# Tuning an antibody against a Yersiniaceae fimbrial adhesion domain

The target was a fimbrial-type adhesion domain-containing protein from Yersiniaceae.

Target (residues unprefixed): MFLRTGDNTLSGQLNYGVYVDTTRPQAGTYNLNFYLGKYQGSFTPVSHALNVRLTACTVTTPSQIRFGTVDAGSVAPVISPDSGIDLACNGRAPTVNVSYSAQAVSPTQTSSQLVMSNGQNQAQGTVRGFIGNGADADVGCNDAATSIHFGSPAKSLLANAASNQSHTIPLKWVLCPNATPVLGEGRASATLDIIWQ

Starting antibody Fv (H: heavy, L: light, each numbered sequentially): VH: QVQLQESGPGLVKPSETLSLTCTVSGGSISGYRWSWIRQPPGKGLEWIGYITSEGFTRYNPSLRSRVTISVDTSKNQFSLKLSSVTAADTAVYYCARVERNKETGNSYLDIWGQGTMVTVSS VL: DIQMTQSPSSLSASVGDRVTITCQASQDIDDYLNWYQQKPGKAPKLLIYDATSLQTGVPSRFSGSGSGTDFTFTISSLQPEDIATYYCQQNFNGLLTFGLGTKVDIK

Every structure and outcome here came from computational prediction, not from an assay.

## The heavy-chain loops

The first mutant, H:Gly31→Ser, changed a CDR-H1 residue that made a backbone-to-backbone hydrogen bond with Ser166. Swapping in serine was predicted to leave the antibody a weaker binder, and the starting sequence stayed the working design. No reliable complex emerged, but such a close backbone approach may leave little room for a side chain.

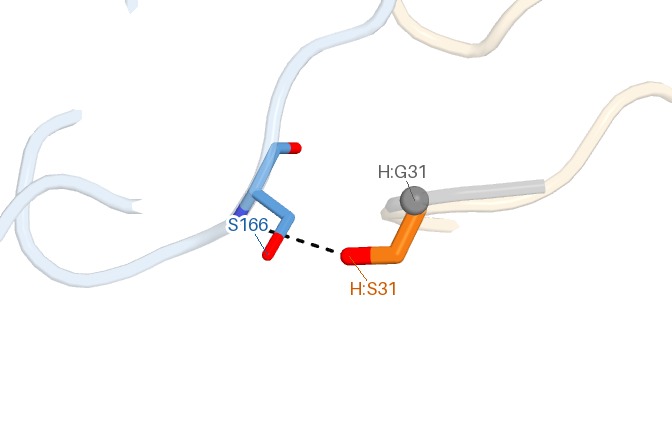
H:Gly31→Ser beside Ser166, with the old side chain in gray, the new one in orange and the target in blue. Throughout, dashed lines are the polar contacts of just the one model drawn; the text follows the consensus of the predictions, so the two can differ.

H:Arg100→Asn replaced a CDR-H3 residue that formed a salt bridge with Asp86. On this prediction, the substitution would make binding weaker. The pose was uncertain, though a short, neutral asparagine would lack both arginine's reach and its charge.

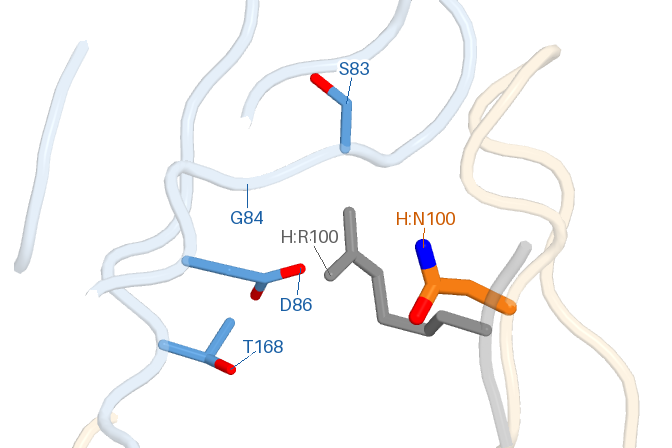
H:Arg100→Asn near Asp86 and Thr168.

In CDR-H2, H:Glu54→Ser altered a residue that lay against Leu158 and His167 and hydrogen-bonded to the histidine. I'd call it a predicted loser for binding. The model could not place this mutant firmly; serine was perhaps a poor stand-in for a carboxylate beside His167.

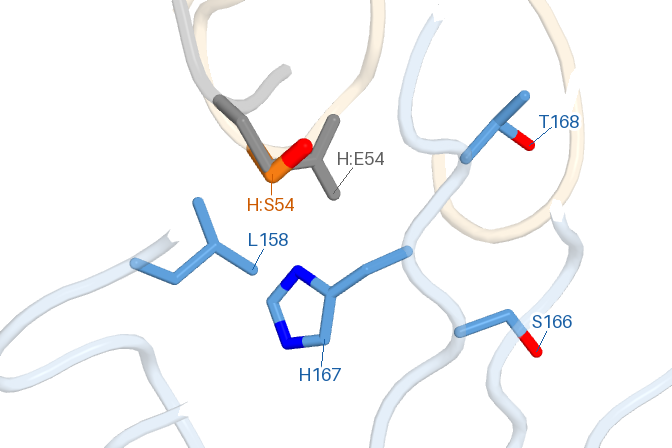
H:Glu54→Ser near Leu158 and His167.

H:Glu54→Leu put a hydrophobic side chain against the same two residues. In this variant, predicted recognition was poorer than in the working design. Its geometry was also unresolved. Leucine might suit Leu158, but its side chain cannot hydrogen-bond to His167.

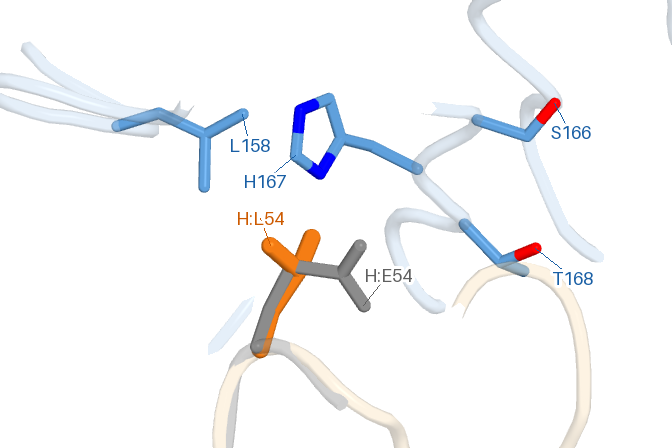
H:Glu54→Leu with Leu158, His167 and Thr168.

## CDR-L3 and heavy-chain positions 30 and 54

The next mutant combined L:Asn93→Thr and L:Gly94→Pro. The asparagine had only grazed Ile79 and Ser80, and the glycine Asp82. Modelled binding deteriorated, with no dependable pose. Those faint contacts explained little. Proline may have distorted the loop, but neither substitution was tested alone.

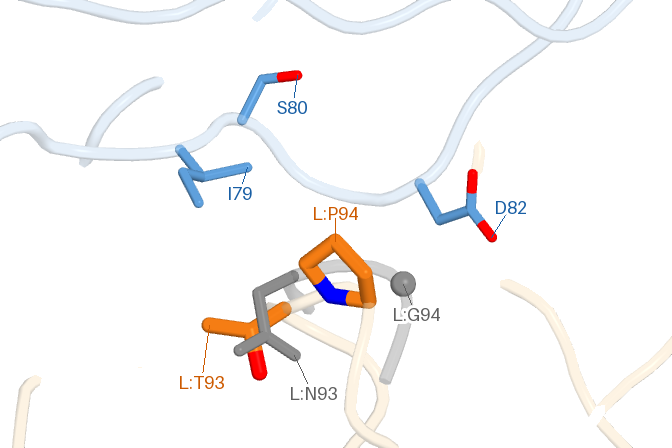
L:Asn93→Thr and L:Gly94→Pro near Ile79, Ser80 and Asp82.

L:Phe92→Thr removed a ring that rested on Phe67 and Pro81, at a position whose backbone hydrogen-bonded to that of Asp82. Swapping in threonine was expected to give a weaker binder. Its contacts could not be established, but a small polar residue would probably cover this hydrophobic patch poorly.

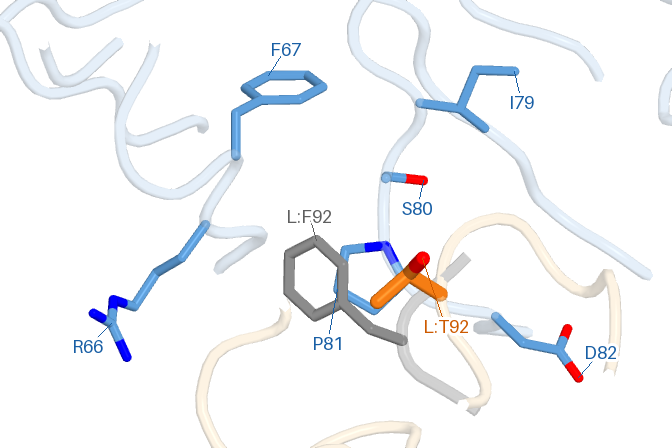
L:Phe92→Thr by Phe67, Pro81 and Asp82.

H:Ser30→Ile came together with L:Asn93→Ser. The heavy-chain serine had leaned on Gln165, while the asparagine had brushed Ile79 and Ser80. On this prediction, the pair would weaken binding. The complex was too uncertain to show why, and the loss could not be assigned to either substitution.

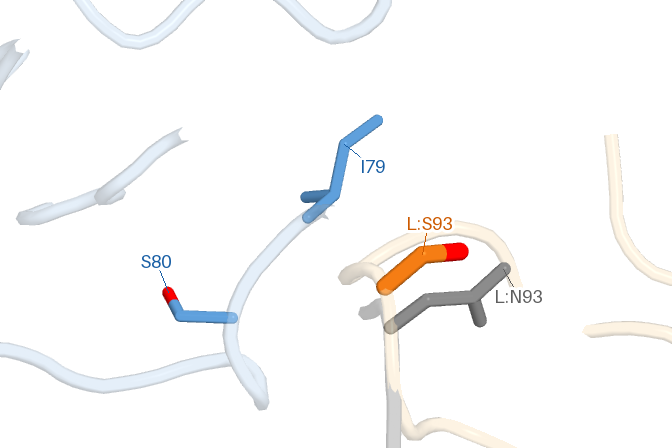
L:Asn93→Ser near Ile79 and Ser80.

H:Glu54→Arg reversed the charge next to Leu158 and His167. I'd call this a loser for modelled binding. It yielded no trustworthy structure, but like serine and leucine, arginine took away the carboxylate, which suggested that His167 preferred an acidic partner.

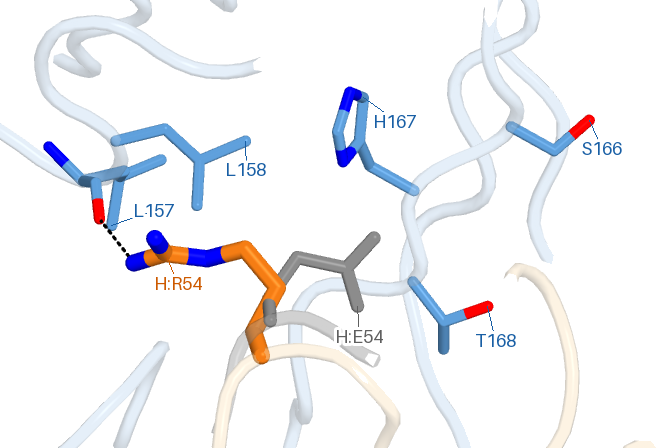
H:Glu54→Arg near Leu157, Leu158 and His167.

L:Phe92→Leu kept a hydrophobic residue at the position covering Phe67 and Pro81. Predicted recognition was poorer than in the working design, and the pose was doubtful. Taken with the threonine result, this suggested that the patch wanted a broad, flat ring, since aromatic faces pack well against both phenylalanine and proline.

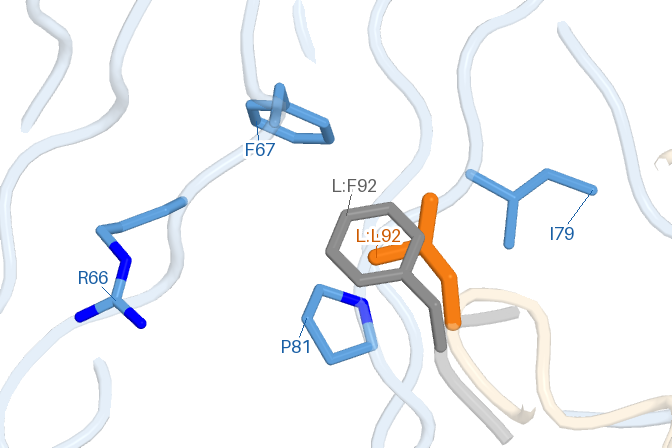
L:Phe92→Leu beside Phe67 and Pro81.

## CDR-H3 around Asp86

H:Lys102→Gly and H:Glu103→Lys were made together. The lysine had lain against Asp86, and the glutamate had skimmed Pro62 and Ser63. Computed binding deteriorated, and no clear binding mode emerged. Losing a positive side chain beside Asp86 was one plausible cause, although the neighboring charge reversal could also have mattered.

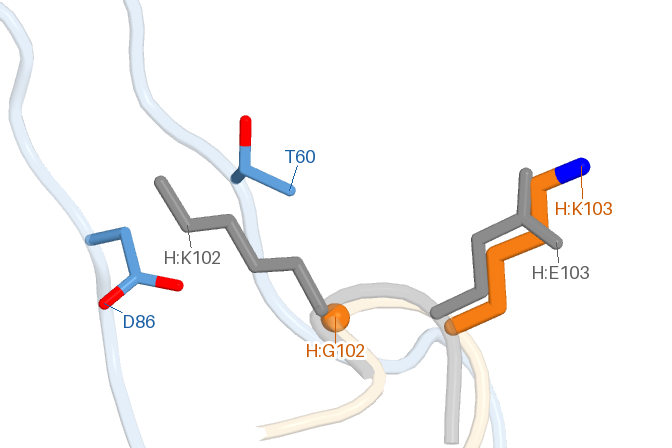
H:Lys102→Gly and H:Glu103→Lys with Thr60 and Asp86.

H:Arg100→Lys kept the positive charge on Asp86's salt-bridge partner. Swapping in lysine was predicted to leave a weaker binder, so the starting sequence remained the working design. There was no firm pose to inspect. Charge alone seemed insufficient: arginine's longer reach and flat guanidinium group, which can donate hydrogen bonds in several directions, may have been needed.

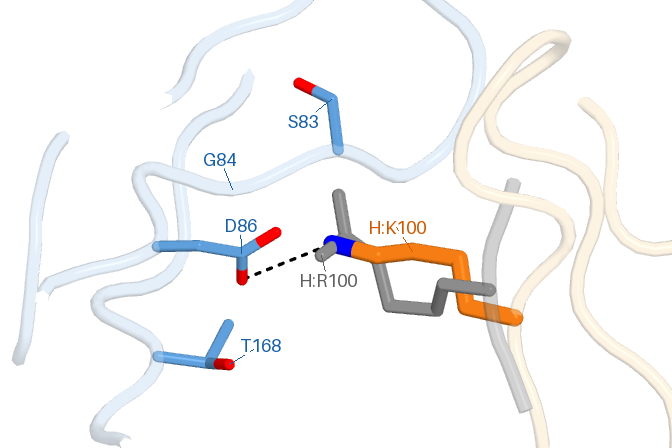
H:Arg100→Lys near Gly84, Asp86 and Thr168.

## The heavy chain along Ala162 to Thr168

H:Ser30→Tyr enlarged the small residue touching Gln165. On this prediction, it would make binding much stronger, and it became the working design. The ring lay across Ala162, Gln165 and His167. Elsewhere, H:Thr52 gained contact with Thr168, and H:Phe56 with Asp136. Tyrosine probably covered surface beyond serine's reach and helped seat the neighboring CDR-H2.

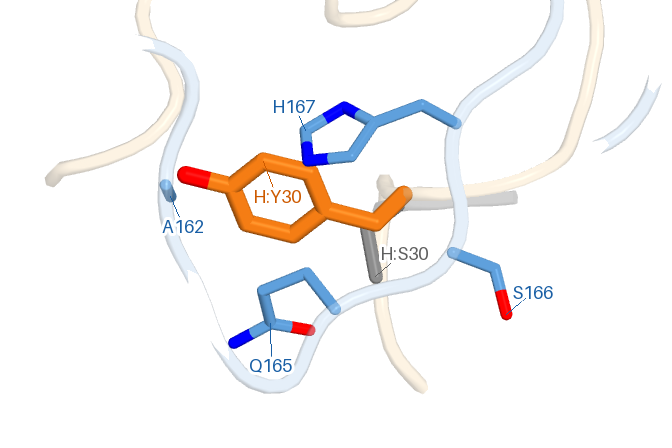
H:Ser30→Tyr with Ala162, Gln165 and His167.

H:Tyr30→Arg exchanged that ring on Ala162, Gln165 and His167 for a long, charged side chain. I'd call it a heavy loser for predicted binding, and tyrosine stayed. The model found no convincing pose. Length alone apparently did not suffice, perhaps because flexible arginine could not pack like a rigid ring.

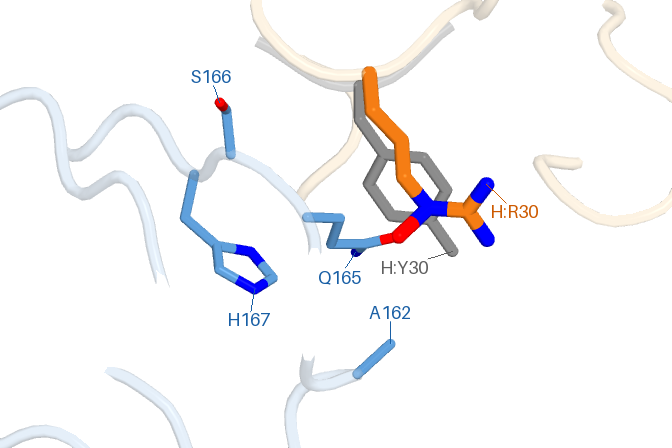
H:Tyr30→Arg near Ala162, Gln165 and His167.

The following mutant paired H:Tyr32→Arg in CDR-H1 with H:Tyr108→Trp in CDR-H3. The first tyrosine had only grazed Thr168, and the second had no consistent target contact. Predicted recognition improved over the working design, and both substitutions were carried forward. Each new residue was about as detached from the target as the old one, and H:Phe56 lost its contact with Asp136. The contacts did not explain the gain, and neither substitution could be credited alone.

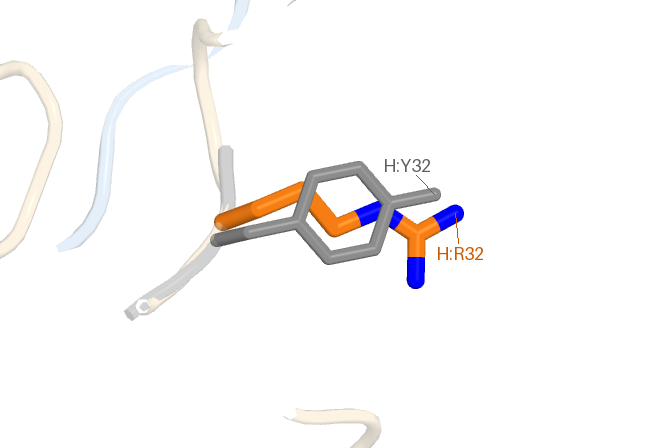
H:Tyr32→Arg, with no target residue close enough to be drawn.

H:Glu54→Asp shortened the acid by one carbon. In the working design, the glutamate touched Leu158 and His167 and hydrogen-bonded to both His167 and the backbone of Thr168. Modelled binding improved, and aspartate was kept. It retained the Leu158 and His167 interactions but gave up the Thr168 bond, while H:Tyr30 lost contact with His167. In exchange, H:Tyr50 packed against Asp82, H:Arg58 met Ala137, and the framework residue H:Arg64 formed a salt bridge with Asp136. The shorter side chain may have let CDR-H2 settle closer while preserving the carboxylate that serine, leucine and arginine lacked.

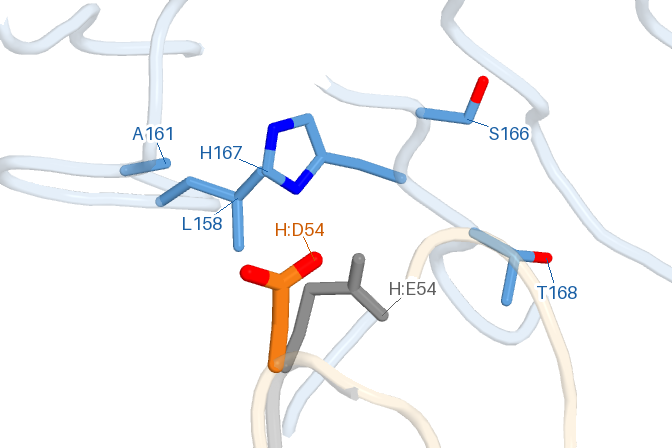
H:Glu54→Asp beside Leu158, His167 and Thr168.

H:Gly31→Pro put a rigid residue at the backbone hydrogen bond to Ser166. Swapping in proline was predicted to give a far weaker binder, and glycine stayed. Proline touched Ser166 without making that bond. H:Tyr50 lost its packing on Asp82, and Thr168 lost both its contact with H:Thr52 and a hydrogen bond from H:Arg100. Proline has no backbone NH and restricts loop shape; as with serine, the added bulk may also have obstructed a close fit.

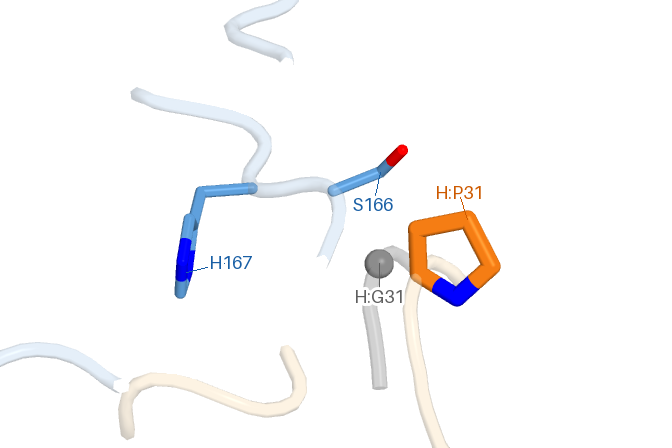
H:Gly31→Pro near Ser166 and His167, with the old binder laid onto the new pose.

H:Ser53→Leu enlarged a CDR-H2 residue that just reached Ser166. On this prediction, binding would be far weaker, so serine was retained. Leucine only brushed Ser166 and His167. Meanwhile, H:Arg33 lost its hydrogen bond to the Ser83 backbone, H:Tyr50 its packing on Asp82, and H:Thr52 its contact with Thr168. The bulk probably displaced the heavy chain without adding useful contact.

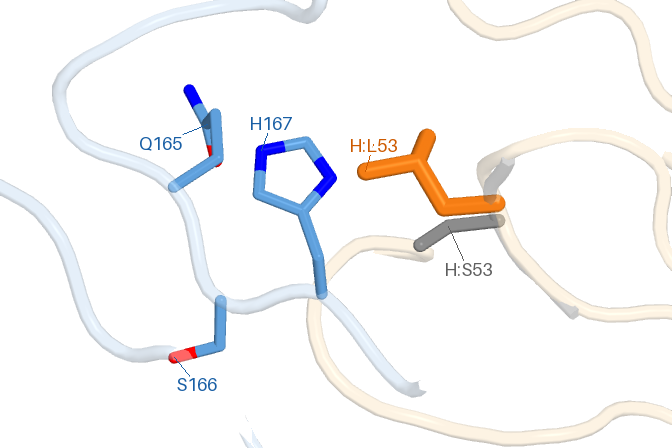
H:Ser53→Leu near Gln165, Ser166 and His167.

## What the target wanted

The best design carried H:Ser30→Tyr, H:Tyr32→Arg, H:Glu54→Asp and H:Tyr108→Trp, with the light chain unchanged. Its interface was modelled with confidence, and its predicted binding was far better than at the start.

Final design: VH: QVQLQESGPGLVKPSETLSLTCTVSGGSIYGRRWSWIRQPPGKGLEWIGYITSDGFTRYNPSLRSRVTISVDTSKNQFSLKLSSVTAADTAVYYCARVERNKETGNSWLDIWGQGTMVTVSS VL: DIQMTQSPSSLSASVGDRVTITCQASQDIDDYLNWYQQKPGKAPKLLIYDATSLQTGVPSRFSGSGSGTDFTFTISSLQPEDIATYYCQQNFNGLLTFGLGTKVDIK

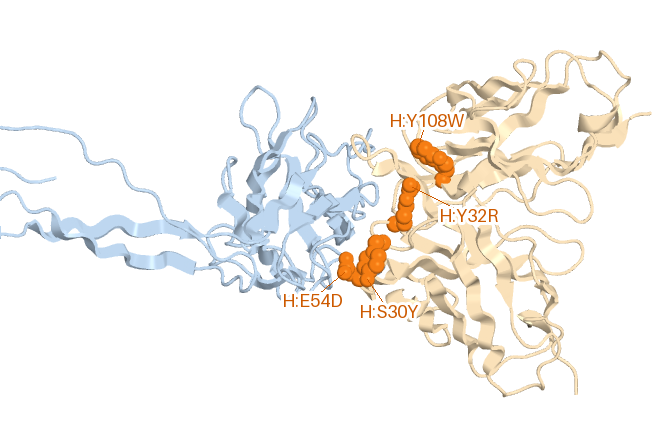
The final complex, with the target in pale blue, the binder in pale orange and the side chains that differ from the start as orange spheres.

The predictions favored aromatic rings at two patches: H:Tyr30 on Ala162 and Gln165, and L:Phe92 on Phe67 and Pro81. Between H:Tyr30 and the rest of CDR-H2, they favored glycine at H:31 for the backbone bond to Ser166, a small residue at H:53, and an acid at H:54, preferably aspartate, facing His167. H:Arg100 was preferred for Asp86 and also hydrogen-bonded to Thr168. H:Arg32 and H:Trp108 were supported only as a pair.

Several positions that were never varied also carried the modelled interface. H:Arg33, H:Tyr50 and H:Arg58 surrounded Asp82, H:Arg64 paired with Asp136 and Asp138, and L:Asp30 paired with Arg66. H:Phe56 covered a surface that included Leu158, Ile169 and Pro170.

The predictions argued against adding bulk at H:31 or H:53, removing the acid at H:54, and giving up either tested ring. Even the conservative substitutions H:Arg100→Lys and L:Phe92→Leu lowered predicted binding, suggesting that this target needed the right side-chain shape as well as the right charge or hydrophobicity.